# What a THUMP domain-containing protein asks of a minibinder

The target is a THUMP domain-containing protein from Pyrodictiaceae, and the binder is a 67-residue minibinder.

Target sequence: MATEDVPRYRLFNLIVAHEPGYNSMRKALREIESIIGRARLFDAPRSLLLLKVEDPYDAVKRIAREVSDDSVILRAVPIDLEVSPYVDYVAAAVKDLLKSKASENTRFAIRLEGKLYNRETGKLLHKREAIEAIAEDIDLPVDLDNPDILVLIKVVRVHRSLGYAAVMVAPPCAIYSRAHHKRGVCI

Starting binder sequence: QSFLSPLERAVYRQLVRRAYRDVFDGDSGSGASGRYSEADLDRMDLSPRARRLLKRYIAILNARARQ

Every structure and every outcome below comes from a computer model; nothing here has been measured in a lab.

## Arg9Ser

What happens if Arg9, on the binder's helix 1, becomes serine?

Prediction: the design scores far below the baseline, so arginine stays. In the starting design, Arg9's side chain hydrogen-bonds to the backbone of the target's Glu136 and forms a salt bridge with the target's Asp139. With serine, the model no longer settles on a binding pose it trusts. A likely reason is charge: serine is short and neutral, so it cannot pair with an acid as arginine does.

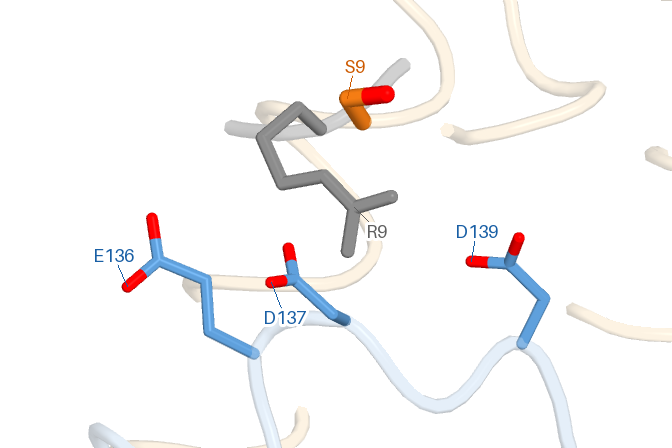
Close-up of Arg9Ser, with the old side chain in gray, the new one in orange and the target's Glu136, Asp137 and Asp139 in blue. The close-ups each come from a single predicted structure, whose polar contacts are dashed; the description keeps to bonds found in a majority of the models.

## Pro6Glu, Tyr12Phe and Tyr57Phe

Three mutations arrive together: Pro6Glu and Tyr12Phe on helix 1, and Tyr57Phe on helix 3. Does the set help?

Prediction: computed binding goes down, and the baseline is unchanged. Pro6 had no steady contact with the target. Tyr12 hydrogen-bonded to the backbone of the target's Ala135, Asp139 and Leu140 and lay against Glu136 and Asp139, while Tyr57 rested on Pro141 and Val142. The new design has no reliable pose to compare. Phenylalanine lacks the hydroxyl that lets tyrosine hydrogen-bond, which may matter at position 12, but this trial cannot separate the three mutations.

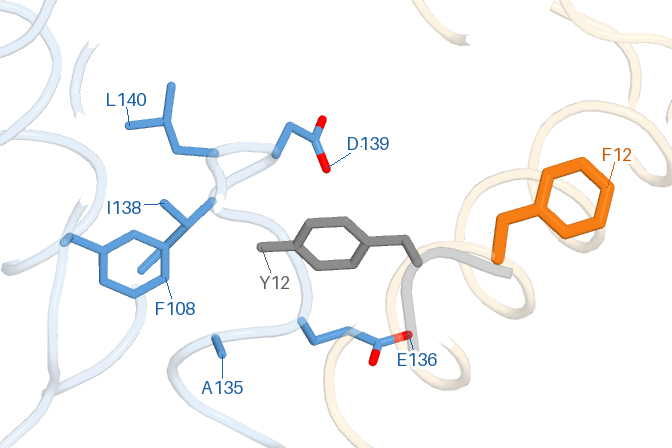
Close-up of Tyr12Phe, laid onto the earlier design's pose, with the target's Phe108, Ala135, Glu136, Ile138, Asp139 and Leu140.

## Leu53Phe

Leu53 sits on helix 3. Is phenylalanine a better fit there?

Prediction: yes, the design scores above the baseline and becomes the new one. Leucine touched the target's Asp139, Leu140 and Pro141, and phenylalanine touches the same three. The larger aromatic ring may simply offer more greasy surface to Leu140 and Pro141, though the list of contacts does not show a difference.

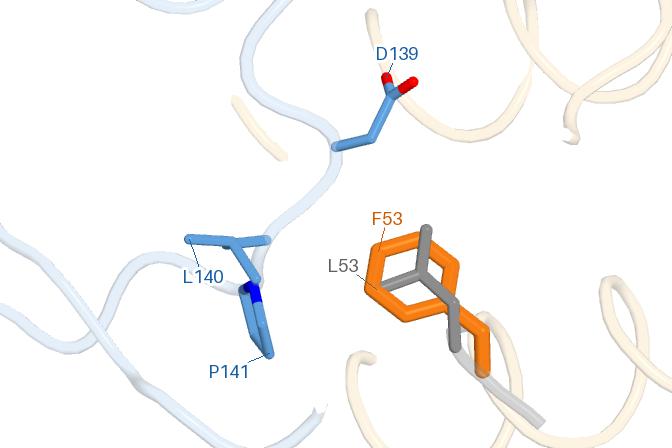
Close-up of Leu53Phe beside the target's Asp139, Leu140 and Pro141.

## Arg13Gln

Can Arg13, on helix 1, give up its charge and become glutamine?

Prediction: the design scores below the baseline, and arginine is kept. Arg13 both lies against the target's Glu136 and forms a salt bridge with it. Glutamine still lies against Glu136, but the salt bridge is gone. The probable cause is the lost positive charge, since glutamine is polar but neutral.

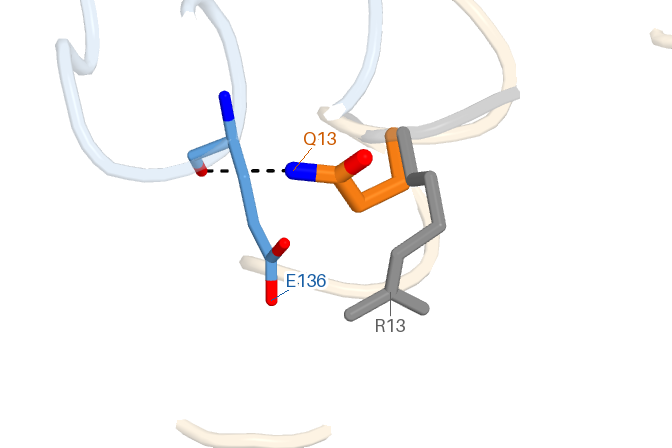
Close-up of Arg13Gln next to the target's Glu136.

## Phe53Tyr

The baseline now carries Phe53 on helix 3. What does adding a hydroxyl, by way of tyrosine, do?

Prediction: computed binding goes down by a large margin, so Phe53 remains. Phenylalanine had been nestled against the target's Asp139, Leu140 and Pro141; for tyrosine, the model offers no pose worth trusting. The two side chains differ only by that hydroxyl, so its polarity may be unwelcome beside Leu140 and Pro141.

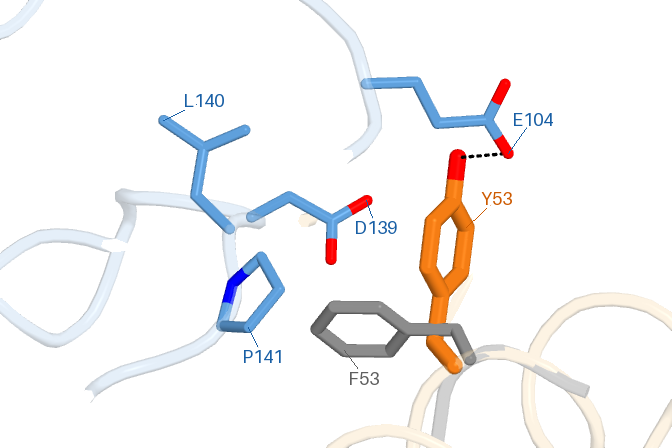
Close-up of Phe53Tyr with the target's Glu104, Asp139, Leu140 and Pro141.

## Phe24Ile

Phe24 lies on helix 1. Will isoleucine, also hydrophobic but smaller, do the same job?

Prediction: it scores below the baseline, which keeps Phe24. The phenylalanine covers the target's Lys127, Arg128 and Ile131, and the isoleucine version yields no dependable pose. Isoleucine is smaller and has no aromatic ring, so it probably covers those long side chains less well.

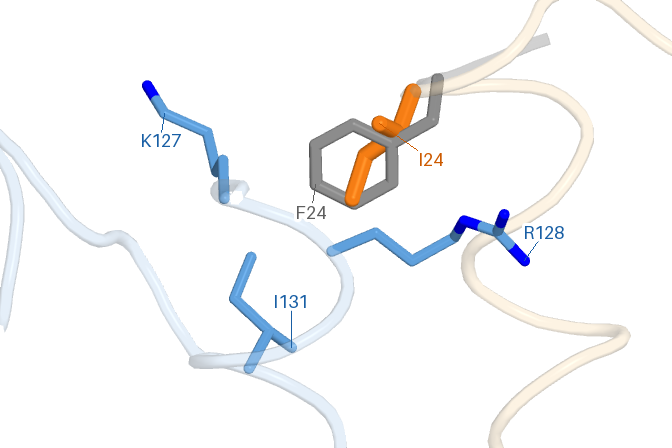
Close-up of Phe24Ile near the target's Lys127, Arg128 and Ile131.

## Ile60Thr

On helix 3, can Ile60 be exchanged for threonine, which has a similar shape but carries a hydroxyl?

Prediction: the design falls far below the baseline and is set aside. Ile60 makes contact with the target's Arg107, Pro141 and Asp143, and once it is threonine the predicted complex is no longer trustworthy. Threonine is more polar, and this spot seems to depend on a hydrophobic side chain.

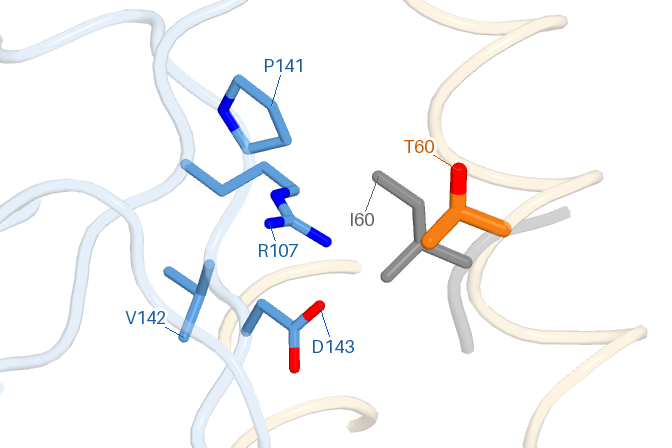
Close-up of Ile60Thr with the target's Arg107, Pro141, Val142 and Asp143.

## Tyr57Phe

Tyr57Phe, on helix 3, was part of the earlier trio. How does it fare alone?

Prediction: computed binding goes up, and Phe57 joins the baseline. In the current baseline, Tyr57 touched the target's Pro141 and Val142 and hydrogen-bonded to Val142's backbone. Phenylalanine keeps the two contacts and gives up the hydrogen bond, and Tyr12 elsewhere loses its contact with Glu136. These losses do not explain a gain; perhaps a purely hydrophobic ring suits Pro141 and Val142 better. The result also suggests that the trio's trouble lay with its other mutations or with the combination.

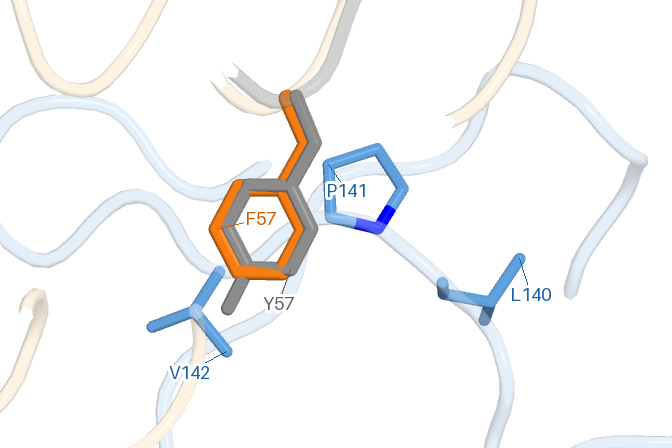
Close-up of Tyr57Phe against the target's Leu140, Pro141 and Val142.

## Phe53Asn, Arg56His and Ile60Lys

Here three helix 3 residues change at once: Phe53Asn, Arg56His and Ile60Lys. Can this face of the binder turn more polar?

Prediction: the design scores far below the baseline, and none of the three is adopted. Before the change, Phe53 met the target's Asp139, Leu140 and Pro141, Arg56 hydrogen-bonded to Glu104's backbone, and Ile60 met Arg107, Pro141 and Asp143. Afterwards no pose can be relied on. Replacing two hydrophobic side chains with polar ones is a plausible cause, though the mutations' shares cannot be told apart.

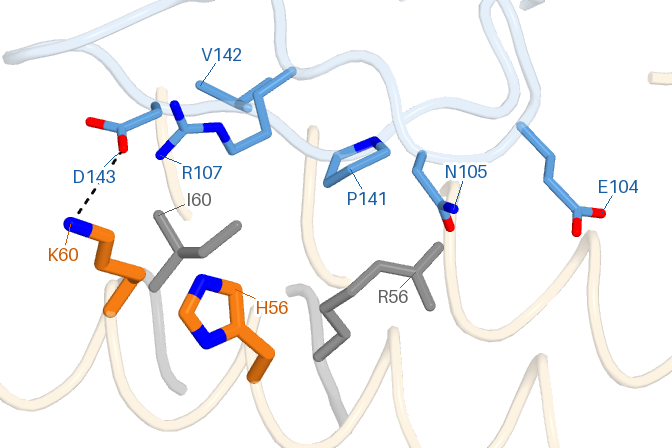
Close-up of Ile60Lys and Arg56His with the target's Glu104, Asn105, Arg107, Pro141, Val142 and Asp143.

## Arg9His, Arg13Tyr and Tyr20Leu

Three helix 1 positions change together: Arg9His, Arg13Tyr and Tyr20Leu. Does the helix tolerate it?

Prediction: computed binding drops a long way, and the baseline stands. Arg9 had been hydrogen-bonding to Glu136's backbone and pairing with the target's Asp137 and Asp139, and Arg13 had been pairing with Glu136. Tyr20 had hydrogen-bonded to Ile110's backbone while lying against Ile131, Val142 and Leu144. The model gives no firm pose for the replacement. Lost positive charge opposite these acids may contribute, but the trial does not isolate any one mutation.

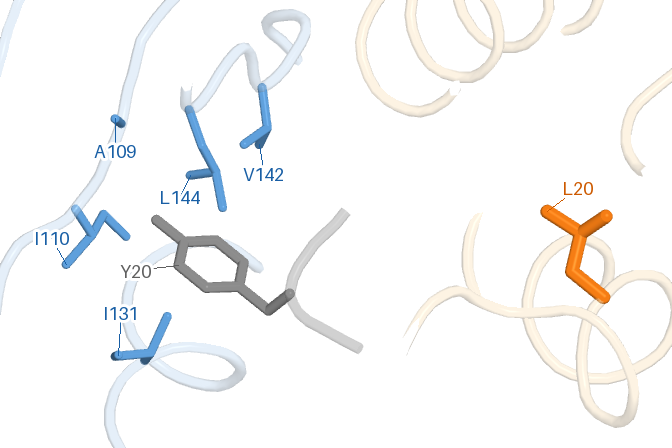
Close-up of Tyr20Leu, laid onto the earlier design's pose, with the target's Ala109, Ile110, Ile131, Val142 and Leu144.

## Tyr20His

Now position 20 on helix 1 changes alone, from tyrosine to histidine. Is another ring that can hydrogen-bond enough?

Prediction: no, it scores far below the baseline, and Tyr20 stays. Surprisingly, histidine keeps every listed contact: the hydrogen bond to Ile110's backbone and the packing against Ile131, Val142 and Leu144. The losses appear nearby, where Arg17 no longer touches the target's Glu132 and Phe24 no longer touches Lys127 or Ile131. Histidine's smaller, more polar ring may fill this hydrophobic site less well, but the contacts only partly account for so large a fall.

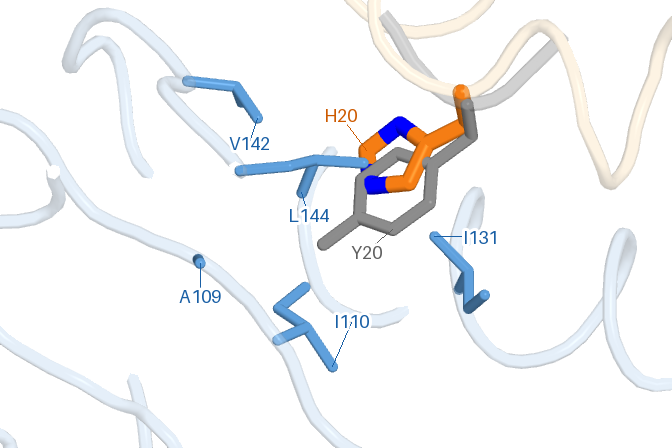
Close-up of Tyr20His with the target's Ala109, Ile110, Ile131, Val142 and Leu144.

## Tyr12His

What does the same swap, tyrosine to histidine, do at position 12 on helix 1?

Prediction: the design scores level with the baseline, so the mutation is not carried forward. Tyr12 hydrogen-bonded to the backbone of the target's Ala135, Asp139 and Leu140 and touched Asp139. His12 instead hydrogen-bonds to Ile138's backbone and touches Glu136. Around it, Arg9 loses its salt bridges with Asp137 and Asp139, while Arg17 gains one with Glu136. Histidine can still hydrogen-bond, which may be why the exchange comes out even.

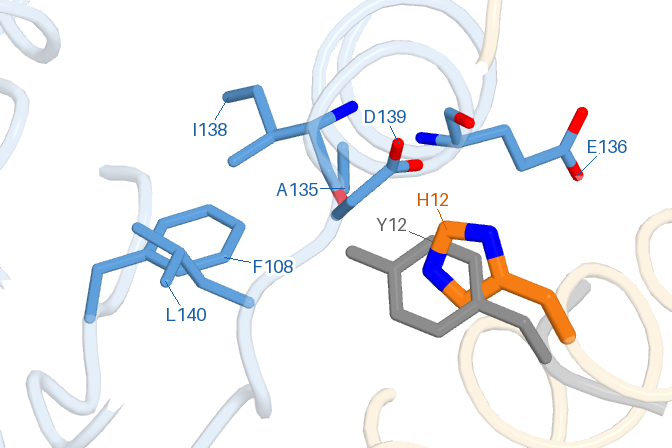
Close-up of Tyr12His with the target's Phe108, Ala135, Glu136, Ile138, Asp139 and Leu140.

## Leu4Lys

Leu4 is in the loop before helix 1. Would a positively charged lysine be an improvement?

Prediction: computed binding goes far down, and leucine is retained. Leu4 rests against the target's Asp139, an acid that lysine could in principle pair with. Yet the lysine design has no credible pose. It may be that leucine's hydrophobic character is what counts here, but a single contact leaves the size of the drop largely unexplained.

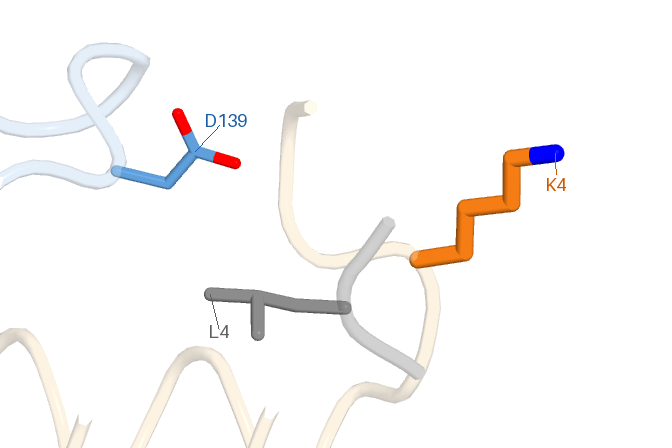
Close-up of Leu4Lys beside the target's Asp139.

## Tyr20Ile

Could a plain hydrophobic residue, isoleucine, replace Tyr20 on helix 1?

Prediction: this too lands far below the baseline, and Tyr20 is kept. Tyrosine's hydrogen bond to Ile110's backbone and its contacts with Ile131, Val142 and Leu144 have no trustworthy counterpart in the new model. Isoleucine is smaller and has no hydroxyl, so it cannot reproduce tyrosine's mix of bulk and polarity.

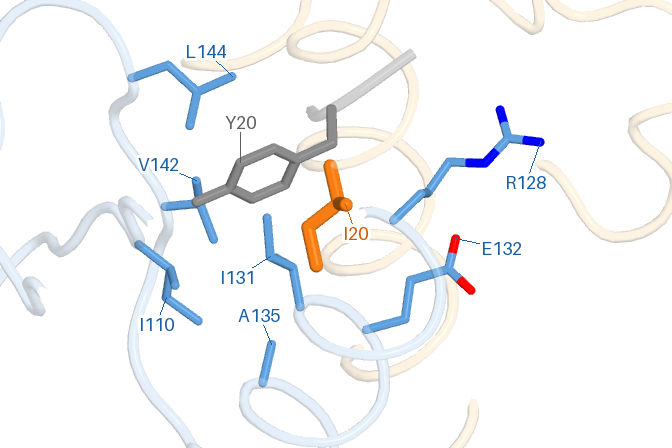
Close-up of Tyr20Ile with the target's Ile110, Arg128, Ile131, Glu132, Ala135, Val142 and Leu144.

## Ser5Asn, Tyr12His and Arg21Ser

Tyr12His returns with two companions: Ser5Asn in the loop before helix 1, and Arg21Ser on helix 1. Does the company change the result?

Prediction: the design scores above the baseline, and all three mutations are carried forward. His12 again trades tyrosine's hydrogen bonds for one to Ile138's backbone, plus contact with Glu136. Position 5 has no steady contact before or after, and Ser21 only grazes the target's Arg128. Elsewhere, Phe3 gains contact with Asp139 and a hydrogen bond to it from its own backbone, Arg17's backbone hydrogen-bonds to Arg128, and Arg9 loses its salt bridge with Asp139. Since Tyr12His alone changed nothing overall, the gain seems to need Ser5Asn, Arg21Ser or the combination. Removing a positive charge near Arg128 may help.

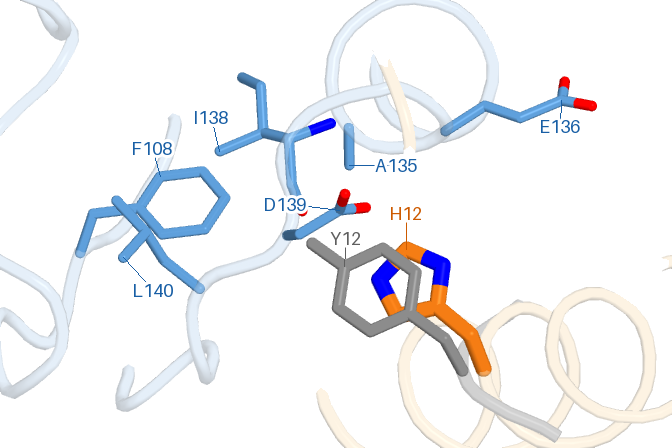
Close-up of Tyr12His, from the three-mutation design, with the target's Phe108, Ala135, Glu136, Ile138, Asp139 and Leu140.

## Phe53Leu

With the sequence around it altered, what if position 53 on helix 3 goes back to leucine?

Prediction: computed binding goes up, and Leu53 enters the baseline. Leucine touches the same target residues as phenylalanine did: Asp139, Leu140 and Pro141. His12 gains a hydrogen bond to Leu140's backbone and loses its contact with Glu136. The contacts do not settle why leucine now wins when phenylalanine won earlier; the preference appears to depend on the rest of the sequence.

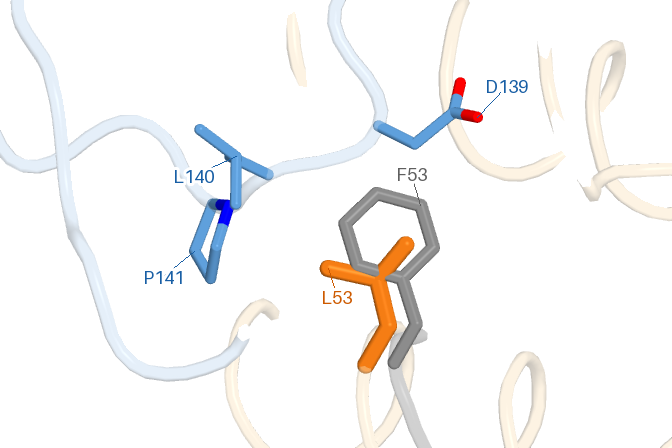
Close-up of Phe53Leu with the target's Asp139, Leu140 and Pro141.

## Arg9Lys, Arg13His and Leu53Met

Three milder swaps are combined: Arg9Lys and Arg13His on helix 1, and Leu53Met on helix 3. Do they shift the balance?

Prediction: hardly at all; the design scores about even with the baseline, which is left as it was. Lys9 keeps the salt bridge with the target's Asp137 but loses arginine's contact with Glu136. His13 gives up the salt bridge with Glu136 and touches Glu132 instead. Met53 keeps leucine's contacts with Asp139, Leu140 and Pro141. Much of the original chemistry survives, which fits a level result, although one mutation could be masking another.

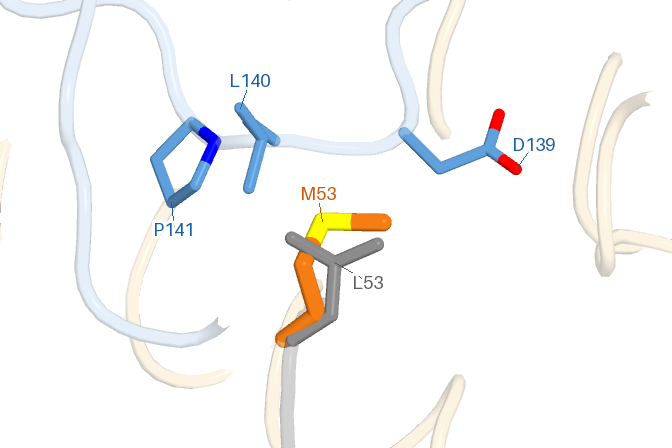
Close-up of Leu53Met with the target's Asp139, Leu140 and Pro141.

## Arg9Glu, Leu53Asn and Arg64Asn

What if Arg9Glu on helix 1 is joined by Leu53Asn and Arg64Asn on helix 3?

Prediction: the design scores far below the baseline, and the three are dropped. Arg9 had touched Glu136 and paired with Asp137, Leu53 had covered Asp139, Leu140 and Pro141, and Arg64 had touched and paired with Asp145. None of this survives in a pose the model stands behind. Glutamate would put negative charge opposite the target's acids, a likely contributor, but the blame cannot be divided.

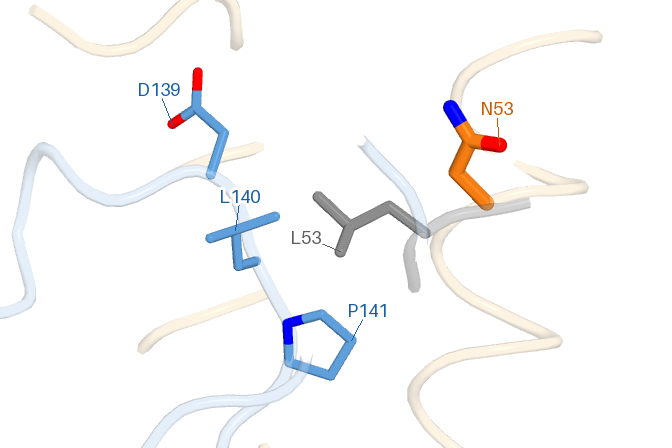
Close-up of Leu53Asn, laid onto the earlier design's pose, with the target's Asp139, Leu140 and Pro141.

## The best design

The overall best is the design that came out of the Phe53Leu trial, and it scores far above the starting sequence. It differs from the start by Ser5Asn, Tyr12His, Arg21Ser and Tyr57Phe, with position 53 back at its original leucine.

Final binder sequence: QSFLNPLERAVHRQLVRRAYSDVFDGDSGSGASGRYSEADLDRMDLSPRARRLLKRFIAILNARARQ

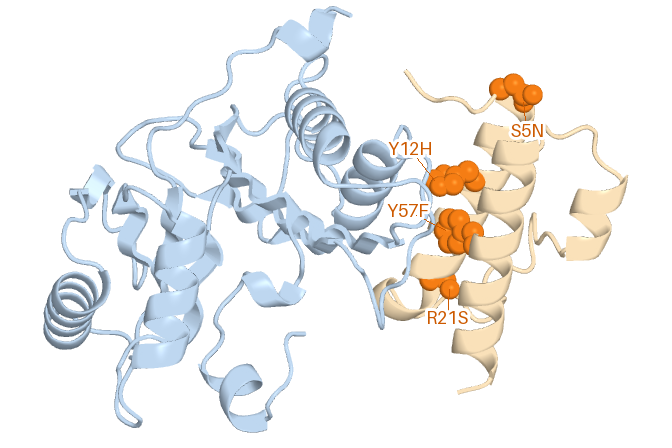
The whole final complex, with the target in pale blue, the binder in pale orange and the side chains that differ from the start as orange spheres.

## What this target wants from a binder

The predictions favor a binder that meets the target with two kinds of surface. On helix 1, positive side chains face the target's acids. Arg9 is the clearest case: serine alone is very costly, while lysine is tolerated in a combination. Arg13 is better than glutamine, though histidine passes in that same combination. Arg17 and Arg64 also form salt bridges, with Glu132 and Asp145, but neither is tested alone.

The other surface is hydrophobic. Position 53 accepts leucine or phenylalanine, and apparently methionine, but not tyrosine. Position 57 favors phenylalanine over tyrosine, and position 60 favors isoleucine over threonine. Phe24 should stay large and aromatic, and Leu4 should not become lysine.

Two positions need more than grease. Tyr20 combines bulk with a hydrogen bond, and neither histidine nor isoleucine replaces it. Position 12 works with tyrosine or histidine, both able to hydrogen-bond; phenylalanine there is doubtful, having been tried only in company.

What to avoid, then, is removing positive charge opposite the acids, shrinking the aromatic residues at 20 and 24, and placing polar groups at 53 or 60. Negative charge at position 9 also looks unwise, though it was tried only alongside other mutations.